# Nanobody edits against a DUF3426 domain

The binder, a 126-residue nanobody, covered a stretch of β-strand surface and adjoining loops on a DUF3426 domain-containing protein from unclassified Candidatus Rokubacteria. The surface mixed exposed aromatic and aliphatic side chains with a few charged ones. All structures and changes in binding described here were predicted, and none was measured.

Target sequence: MRARALPLALVLLVLAAGAARAQNFGGARPEERLFSIQSETARTPSGDAVVRGFVENRGDAWVTRVVLLVEGLDAAGRVVGWAYVPVGGEIGPGARDWFDARAPALGATFRVRVHSFEYLPRGGG

Starting nanobody: QVQLVESGGGSVQAGGSLRLSCAASGNTLSTYVVGWFRQAPGKEREGVAALAAIYGATYYADSVKGRFTVSLDNAKNTVYLQMNSLKPEDTALYYCAALKLKSKYEFVGFSDFEYWGQGTQVTVSA

Structure prediction before any mutation:
């Protein structure tokens, strides 16, 4: 639970566009620049994996209903499962929010991407 | 209990398209995660795509992303796999499978799928 000391399984954000963002792509996908995710994998006392960290809104507009996609990878890099993790609340421009996702002790590593989000229509909902 | 029957397989030349169907009976697929898997001769079965309709969410393996699309027709209780720009490497026996989630945000393991179809063959010639 140490936000500043989060190590460094830096997972570059790969957005699956939500409805609001599906039409904005080109060479470099703009969704990849809208969010930054830092995550680490820790163990609970029961031995399950916990994938936790921060999602930062690097855009100029407020977002809400952010859903992350968390994938478990085996030692060969193959996906062995996934989960959707909602990030509650609203994330302002330049702000970040904490997430905490439980997974079974499955997979050697985990990859976290933004699956979907919505722009707030005007300041709050 | 749900029973799954795949159809739509066949032979096609590279660059072609096929649409596979996974028709379900016994329960509605809208409350399941439906996955598509494939197994080429001499290889392990792999997950290709999945749809969690209740969350409006899809998953695609990197090898098929951008070429394959999964969708659900609730009225027909049928999940489709649209396969475009097919390559010889896509040749495999394709299965659909279903898993009932225990909670809304639980991790979905590909080894946890409970109900399986018998498979439909896709052959892509060069």
């Amino acid at each position: 639970m140490r936000a500043r000391a989060l190590p460094l399984a830096l997972v570059l954000l790969v957005l699956a566009a939500g409805a609001a963002r599906a039409q904005n792509f080109g060479g470099a996908r703009p969704e990849e620049r809208l969010f930054s995710i830092q995550s680490e994998t820790a163990r609970t006392p029961s031995g399950d994996a916990v994938v936790r960290g921060f999602v930062e809104n690097r855009g100029d507009a407020w977002v809400t209903r952010v859903v992350l996609l968390v994938e478990g990878l085996d030692a060969a890099g193959r996906v062995v499962g996934w989960a959707y993790v909602p990030v509650g609340g609203e994330i302002g421009p330049g702000a970040r929010d904490w997430f905490d996702a439980r997974a079974p002790a499955l997979g050697a590593t985990f990859r976290v991407r933004v699956h979907s989000f919505e722009y707030l229509p005007r300041g709050g909902g | 209990q749900v029973q799954l029957v795949e159809s739509g397989g066949g032979s096609v030349q590279a660059g072609g398209s096929l649409r596979l169907s996974c028709a379900a009976s016994g329960n509605t697929l809208s409350t399941y995660v439906v996955g598509w898997f494939r197994q080429a001769p001499g290889k392990e079965r792999e997950g290709v795509a999945a749809l969690a309709a209740i969350y409006g969410a899809t998953y695609y393996a990197d090898s098929v992303k951008g070429r394959f699309t999964v969708s659900l027709d609730n009225a027909k209780n049928t999940v489709y796999l649209q396969m475009n720009s097919l390559k010889p490497e896509d040749t495999a026996l394709y299965y659909c499978a279903a898993l009932k989630l225990k909670s809304k945000y639980e991790f979905v393991g590909f080894s946890d799928f409970e109900y399986w179809g018998q498979g439909t063959q896709v052959t892509v010639s060069a």

Numbering is sequential along each chain and follows no antibody scheme. In the starting model, nanobody CDR3 ran along the target strand around V80 and W82, while CDR2 lay against target E71, V79, W82 and Y84. Each variant was made from the running best, initially the starting design, and compared with it. Edited residues are always the nanobody's, and the residues they contact are the target's.

## 1. F107→R/V108→F

Both edits fell in CDR3. F107 had covered a largely nonpolar target patch formed by G81, W82, A83, A103, P104 and L106, while V108 had packed against W82 and hydrogen-bonded to it, backbone to backbone. The pair was predicted to destabilize the complex severely, and no reliable pose emerged. Charge on that patch or crowding beside W82 could have been responsible.

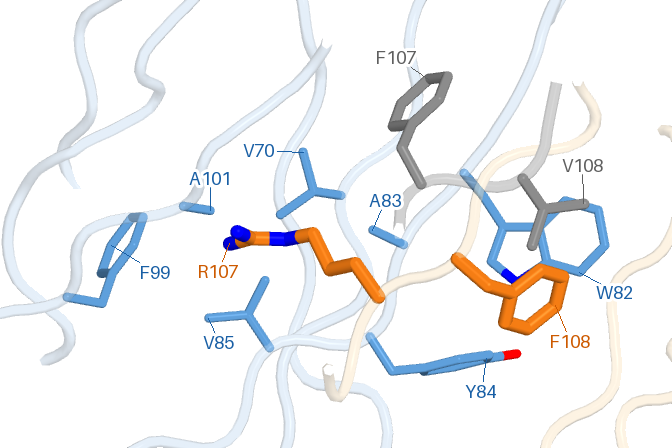
F107→R/V108→F laid onto the earlier pose near target W82, A83 and Y84, with old side chains gray, new ones orange and target residues blue. Here and below, any dashes link polar atoms that lie close in one sampled model; the discussion ignores those that don't recur across predictions.

## 2. F110→W

Tryptophan replaced CDR3 F110, which had touched target V79, V80 and W82 and shared a backbone hydrogen bond with V80. Predicted affinity increased, making this the running best. W110 kept that bond and the packing on V80 and W82, and added a hydrogen bond to the V79 backbone, although nanobody V33 lost contact with W82. The indole NH, a donor that phenylalanine lacks, probably explained the gain.

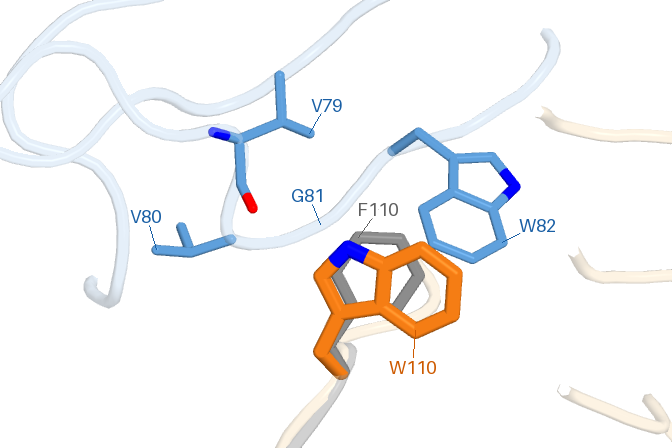
F110→W beside target V79, V80 and W82.

## 3. F107→V/W110→F

This variant shrank F107, which covered the nonpolar patch and now also reached the target's F110, and reverted W110, the partner of the V79 backbone. It scored far below the running best and could not be placed confidently. The reversion gave up the previous gain, and valine was probably too short to span the patch.

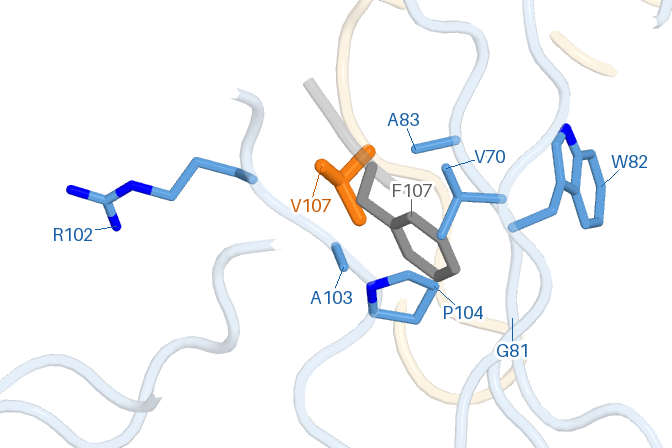
F107→V near target W82, A83 and P104.

## 4. Y105→N/W110→I

Asparagine replaced CDR3 Y105, which had rested on target Y84 and P86, and isoleucine replaced W110 beside V79, V80 and W82. Predicted affinity decreased sharply, with no dependable pose. Removing aromatic surface at both ends of the CDR3 contact was a likely cause, but the edits' shares were unresolved.

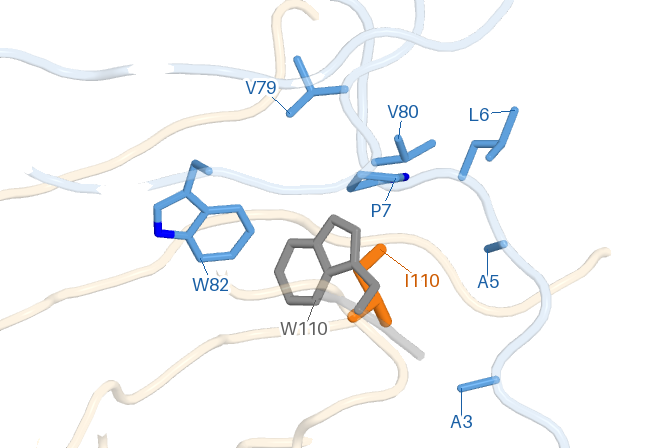
W110→I near target V79, V80 and W82.

## 5. Y105→V

Here Y105 alone was changed, exchanging the ring that lay on target Y84 and P86 for a small branched side chain. The edit was predicted to be harmful. V105 touched only P86, suggesting that it lacked tyrosine's reach and flat packing face.

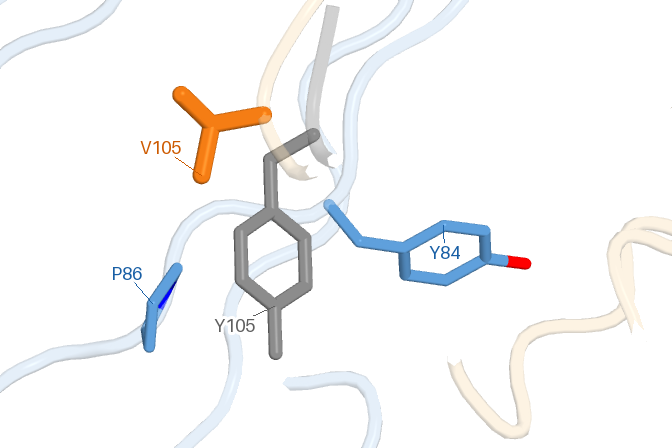
Y105→V beside target Y84 and P86.

## 6. T58→L/Y59→I/F107→I

Aliphatic residues replaced CDR2 T58, which had a backbone hydrogen bond with target Y84; Y59, which packed against L69, E71 and W82 and hydrogen-bonded to E71; and F107 on the nonpolar patch. The variant scored far lower, and its placement was uncertain. Losing both rings and the tyrosine hydroxyl plausibly contributed, though no edit could be singled out.

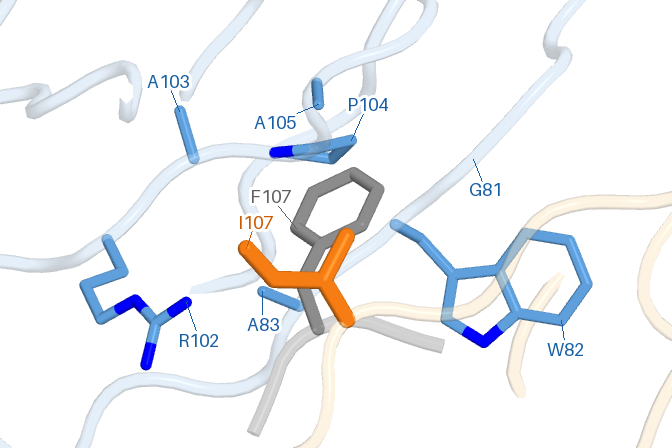
F107→I near target W82, A83 and P104.

## 7. V108→I/G109→A

Each edit added one carbon in CDR3, where V108 lay against target W82 and G109 grazed V80, G81 and L106. Together they were predicted to stabilize the complex, and the variant became the running best. The contacts were unchanged and did not explain the gain. Snugger packing or a less flexible loop might have contributed.

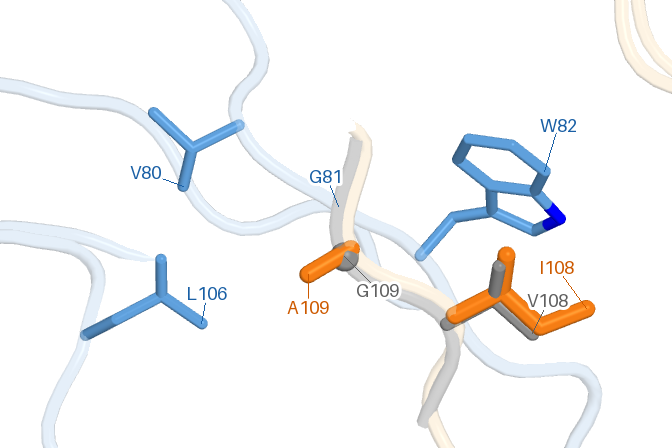
V108→I/G109→A beside target V80, G81, W82 and L106.

## 8. S111→G

Glycine replaced CDR3 S111, which had only brushed target L106. The edit was predicted to be harmless but offered no gain, so serine stayed. G111 made no persistent contact, suggesting that the serine had contributed little.

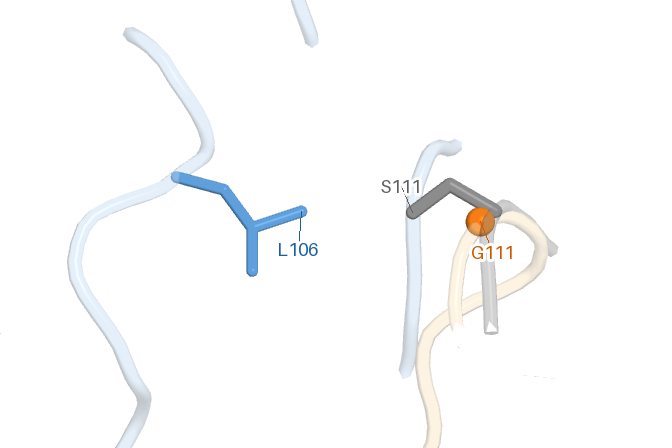
S111→G near target L106.

## 9. F107→Y

A hydroxyl was added to the F107 ring on the nonpolar patch. Predicted affinity was essentially unchanged, and phenylalanine was retained. Y107 lost target L106 but still covered G81, W82, A83, A103 and P104, so the ring itself appeared to be what mattered.

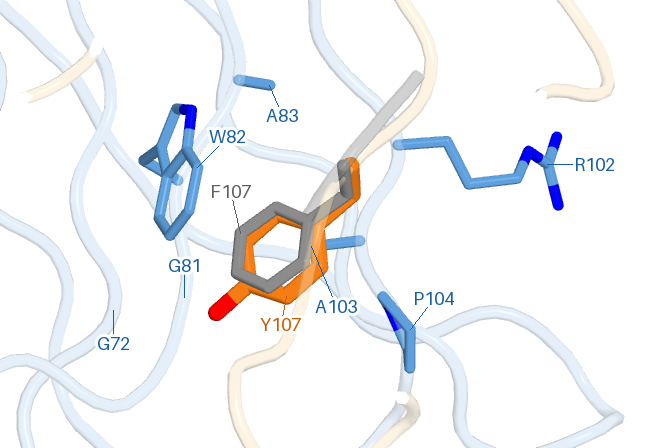
Y107, from the F107→Y edit, near target W82, A83, A103 and P104.

## 10. Y59→M/A109→T

Methionine replaced Y59, which contacted target L69, E71 and W82, and threonine replaced A109, which lightly touched V80, G81 and L106. This pair scored below the running best. The pose shifted, M59 packed against V79 and W82, and nanobody Y105 left Y84, while T109 kept the same faint contacts. The lost hydrogen bond to E71 was a plausible cause, though not an isolated one.

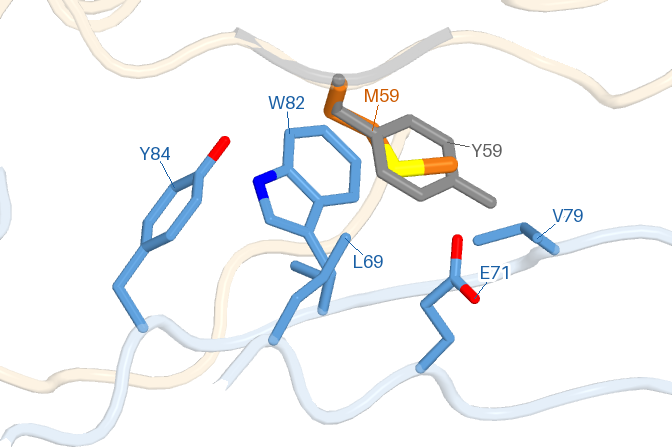
Y59→M near target L69, E71, V79 and W82, with the old binder laid onto the new pose.

## 11. I108→A

I108, packed against target W82 and paired with its backbone, was trimmed to alanine. Predicted affinity decreased steeply. Both kinds of contact survived, so they alone did not explain the drop; a methyl group probably buried much less of the tryptophan.

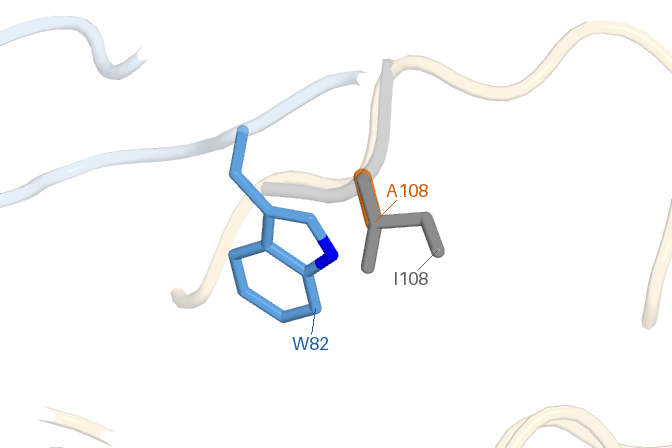
I108→A against target W82.

## 12. A52→M/I108→V/S111→R

CDR2 A52 had made no lasting target contact, I108 had lain against W82, and S111 had skimmed L106. With methionine, valine and arginine in their places, the variant scored far higher and became the running best. M52 reached W82 and Y84, V108 kept isoleucine's contacts, and nanobody R111 packed against L106 and hydrogen-bonded to the A105 backbone. Nanobody Y105 lost Y84. The longer side chains probably extended the interface, but neither was tested alone.

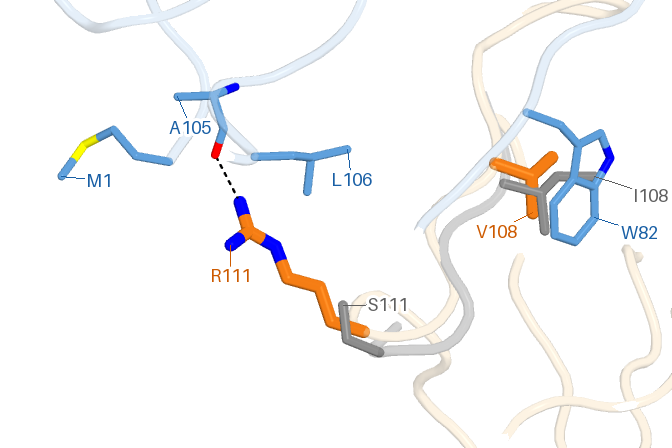
I108→V/S111→R near target W82, A105 and L106.

## 13. F107→T

A small polar residue replaced F107 on the nonpolar patch. The edit was predicted to be very harmful. T107 touched only target P104, and nanobody A109 lost L106, although Y105 regained Y84. Leaving most of the patch uncovered was the likely cost.

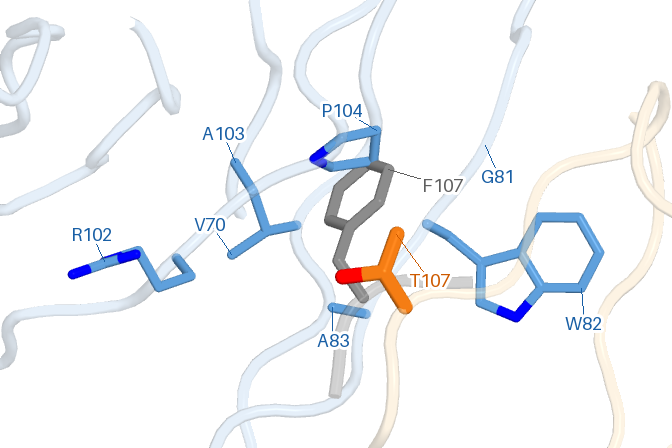
F107→T near target W82, A83 and P104.

## 14. A57→W/V108→W

Tryptophans replaced CDR2 A57, against target Y84, and V108, against W82. They were predicted to destabilize the complex strongly. Both kept their partners, and nanobody D62 gained a salt bridge to target R111. However, M52 lost W82, and F107 and A109 lost L106, suggesting that the added bulk displaced neighbouring contacts.

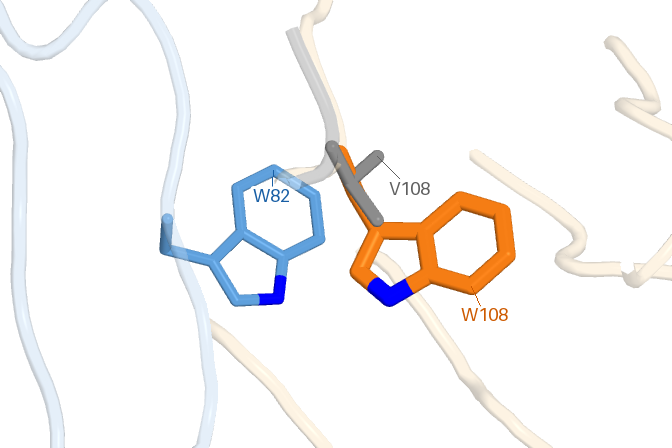
V108→W against target W82.

## 15. F107→E

An acidic side chain replaced F107, whose contacts ran from target G81 to A83 and across the P104 loop. Predicted affinity decreased, though less than with threonine. E107 packed against R102, A103 and P104, and A109 lost L106; nanobody D62 paired with target R111, and Y105 regained Y84. Proximity to the positive R102 may have partly offset the missing ring.

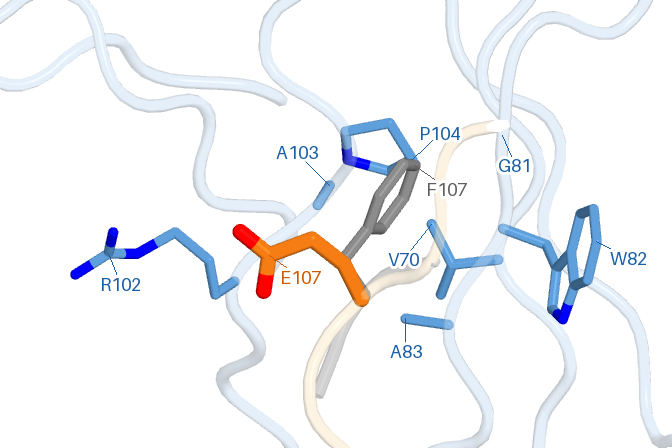
F107→E near target R102, A103 and P104.

## 16. Y105→W/F107→R

Y105, now touching only target P86, was enlarged, and F107 on the nonpolar patch became arginine. The variant scored far below the running best. W105 reached both Y84 and P86, but R107 retained only P104. Loss of the F107 ring was the likelier cause, given the single edits there, leaving the value of W105 unknown.

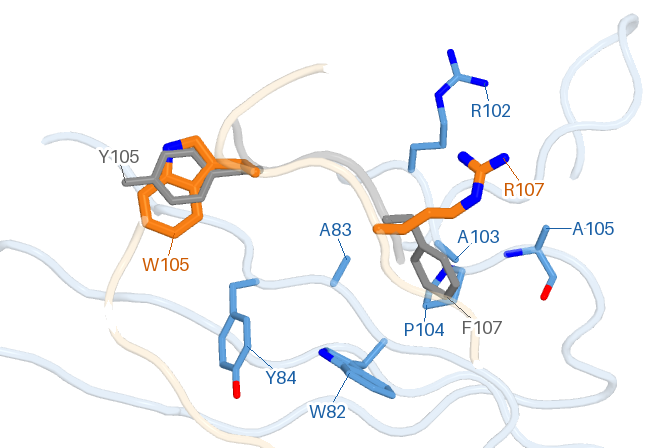
Y105→W/F107→R near target W82, Y84 and P104.

## 17. Y105→V

Valine was tried again at position 105, this time where tyrosine contacted only target P86. The edit was predicted to be very harmful, more so than before. V105 had no stable contact and A109 lost L106, despite a salt bridge from nanobody D62 to target R111. The tyrosine may have helped seat the whole loop.

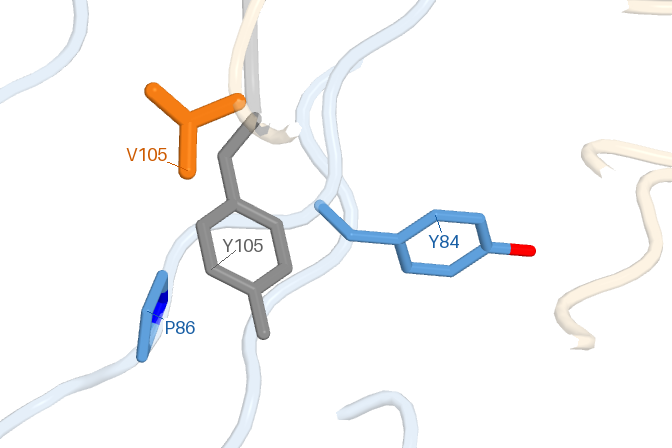
Y105→V near target Y84 and P86.

## 18. T58→N

Asparagine replaced T58, whose backbone hydrogen-bonded with target Y84. The variant scored below the running best. The bond persisted, Y105 regained Y84 and A109 lost L106, which gave no clear explanation. Threonine's preference for extended backbone shapes may have mattered.

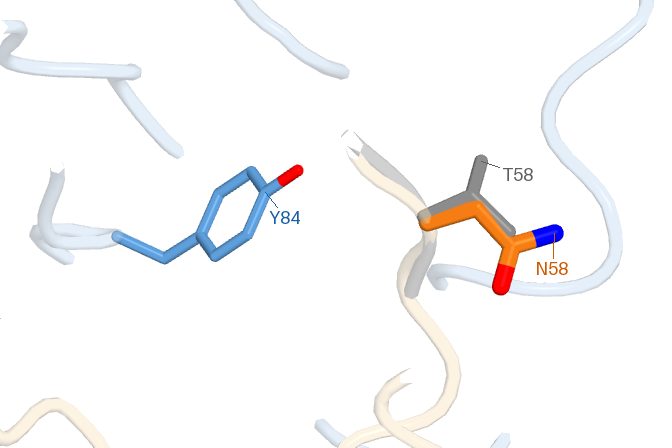
T58→N near target Y84, with the old binder laid onto the new pose.

## The final design

Variant 12 was the best overall, with a confidently modelled interface and predicted binding far above that of the start. It carried A52→M/G109→A/F110→W/S111→R, position 108 having returned to valine.

Final nanobody: QVQLVESGGGSVQAGGSLRLSCAASGNTLSTYVVGWFRQAPGKEREGVAALMAIYGATYYADSVKGRFTVSLDNAKNTVYLQMNSLKPEDTALYYCAALKLKSKYEFVAWRDFEYWGQGTQVTVSA

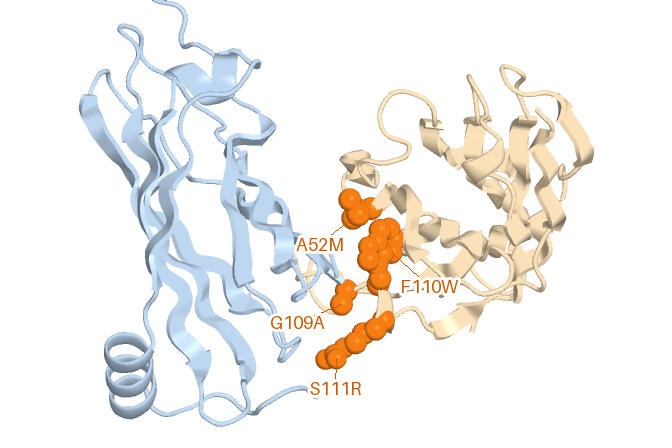
The final complex, with the target pale blue, the binder pale orange and side chains that differ from the start as orange spheres.

The predictions favored a binder that paired CDR3 with the backbone of target V80 and W82 and surrounded W82 with nonpolar side chains. Nanobody position 107 needed an aromatic ring, phenylalanine or tyrosine, over the patch between target G81 and L106. Valine or isoleucine suited position 108, tryptophan suited 110 beside the V79 backbone, and tyrosine suited 105 against P86. In CDR2, the favored designs kept T58 beside target Y84 and Y59 bonded to E71. M52, A109 and R111 were also favored, but only as parts of combined edits.

The models argued against small polar or charged residues at 107, valine at 105, alanine at 108, asparagine at 58, and tryptophans at 57 and 108 together. Contacts gained at the edges did not make up for lost packing at the centre.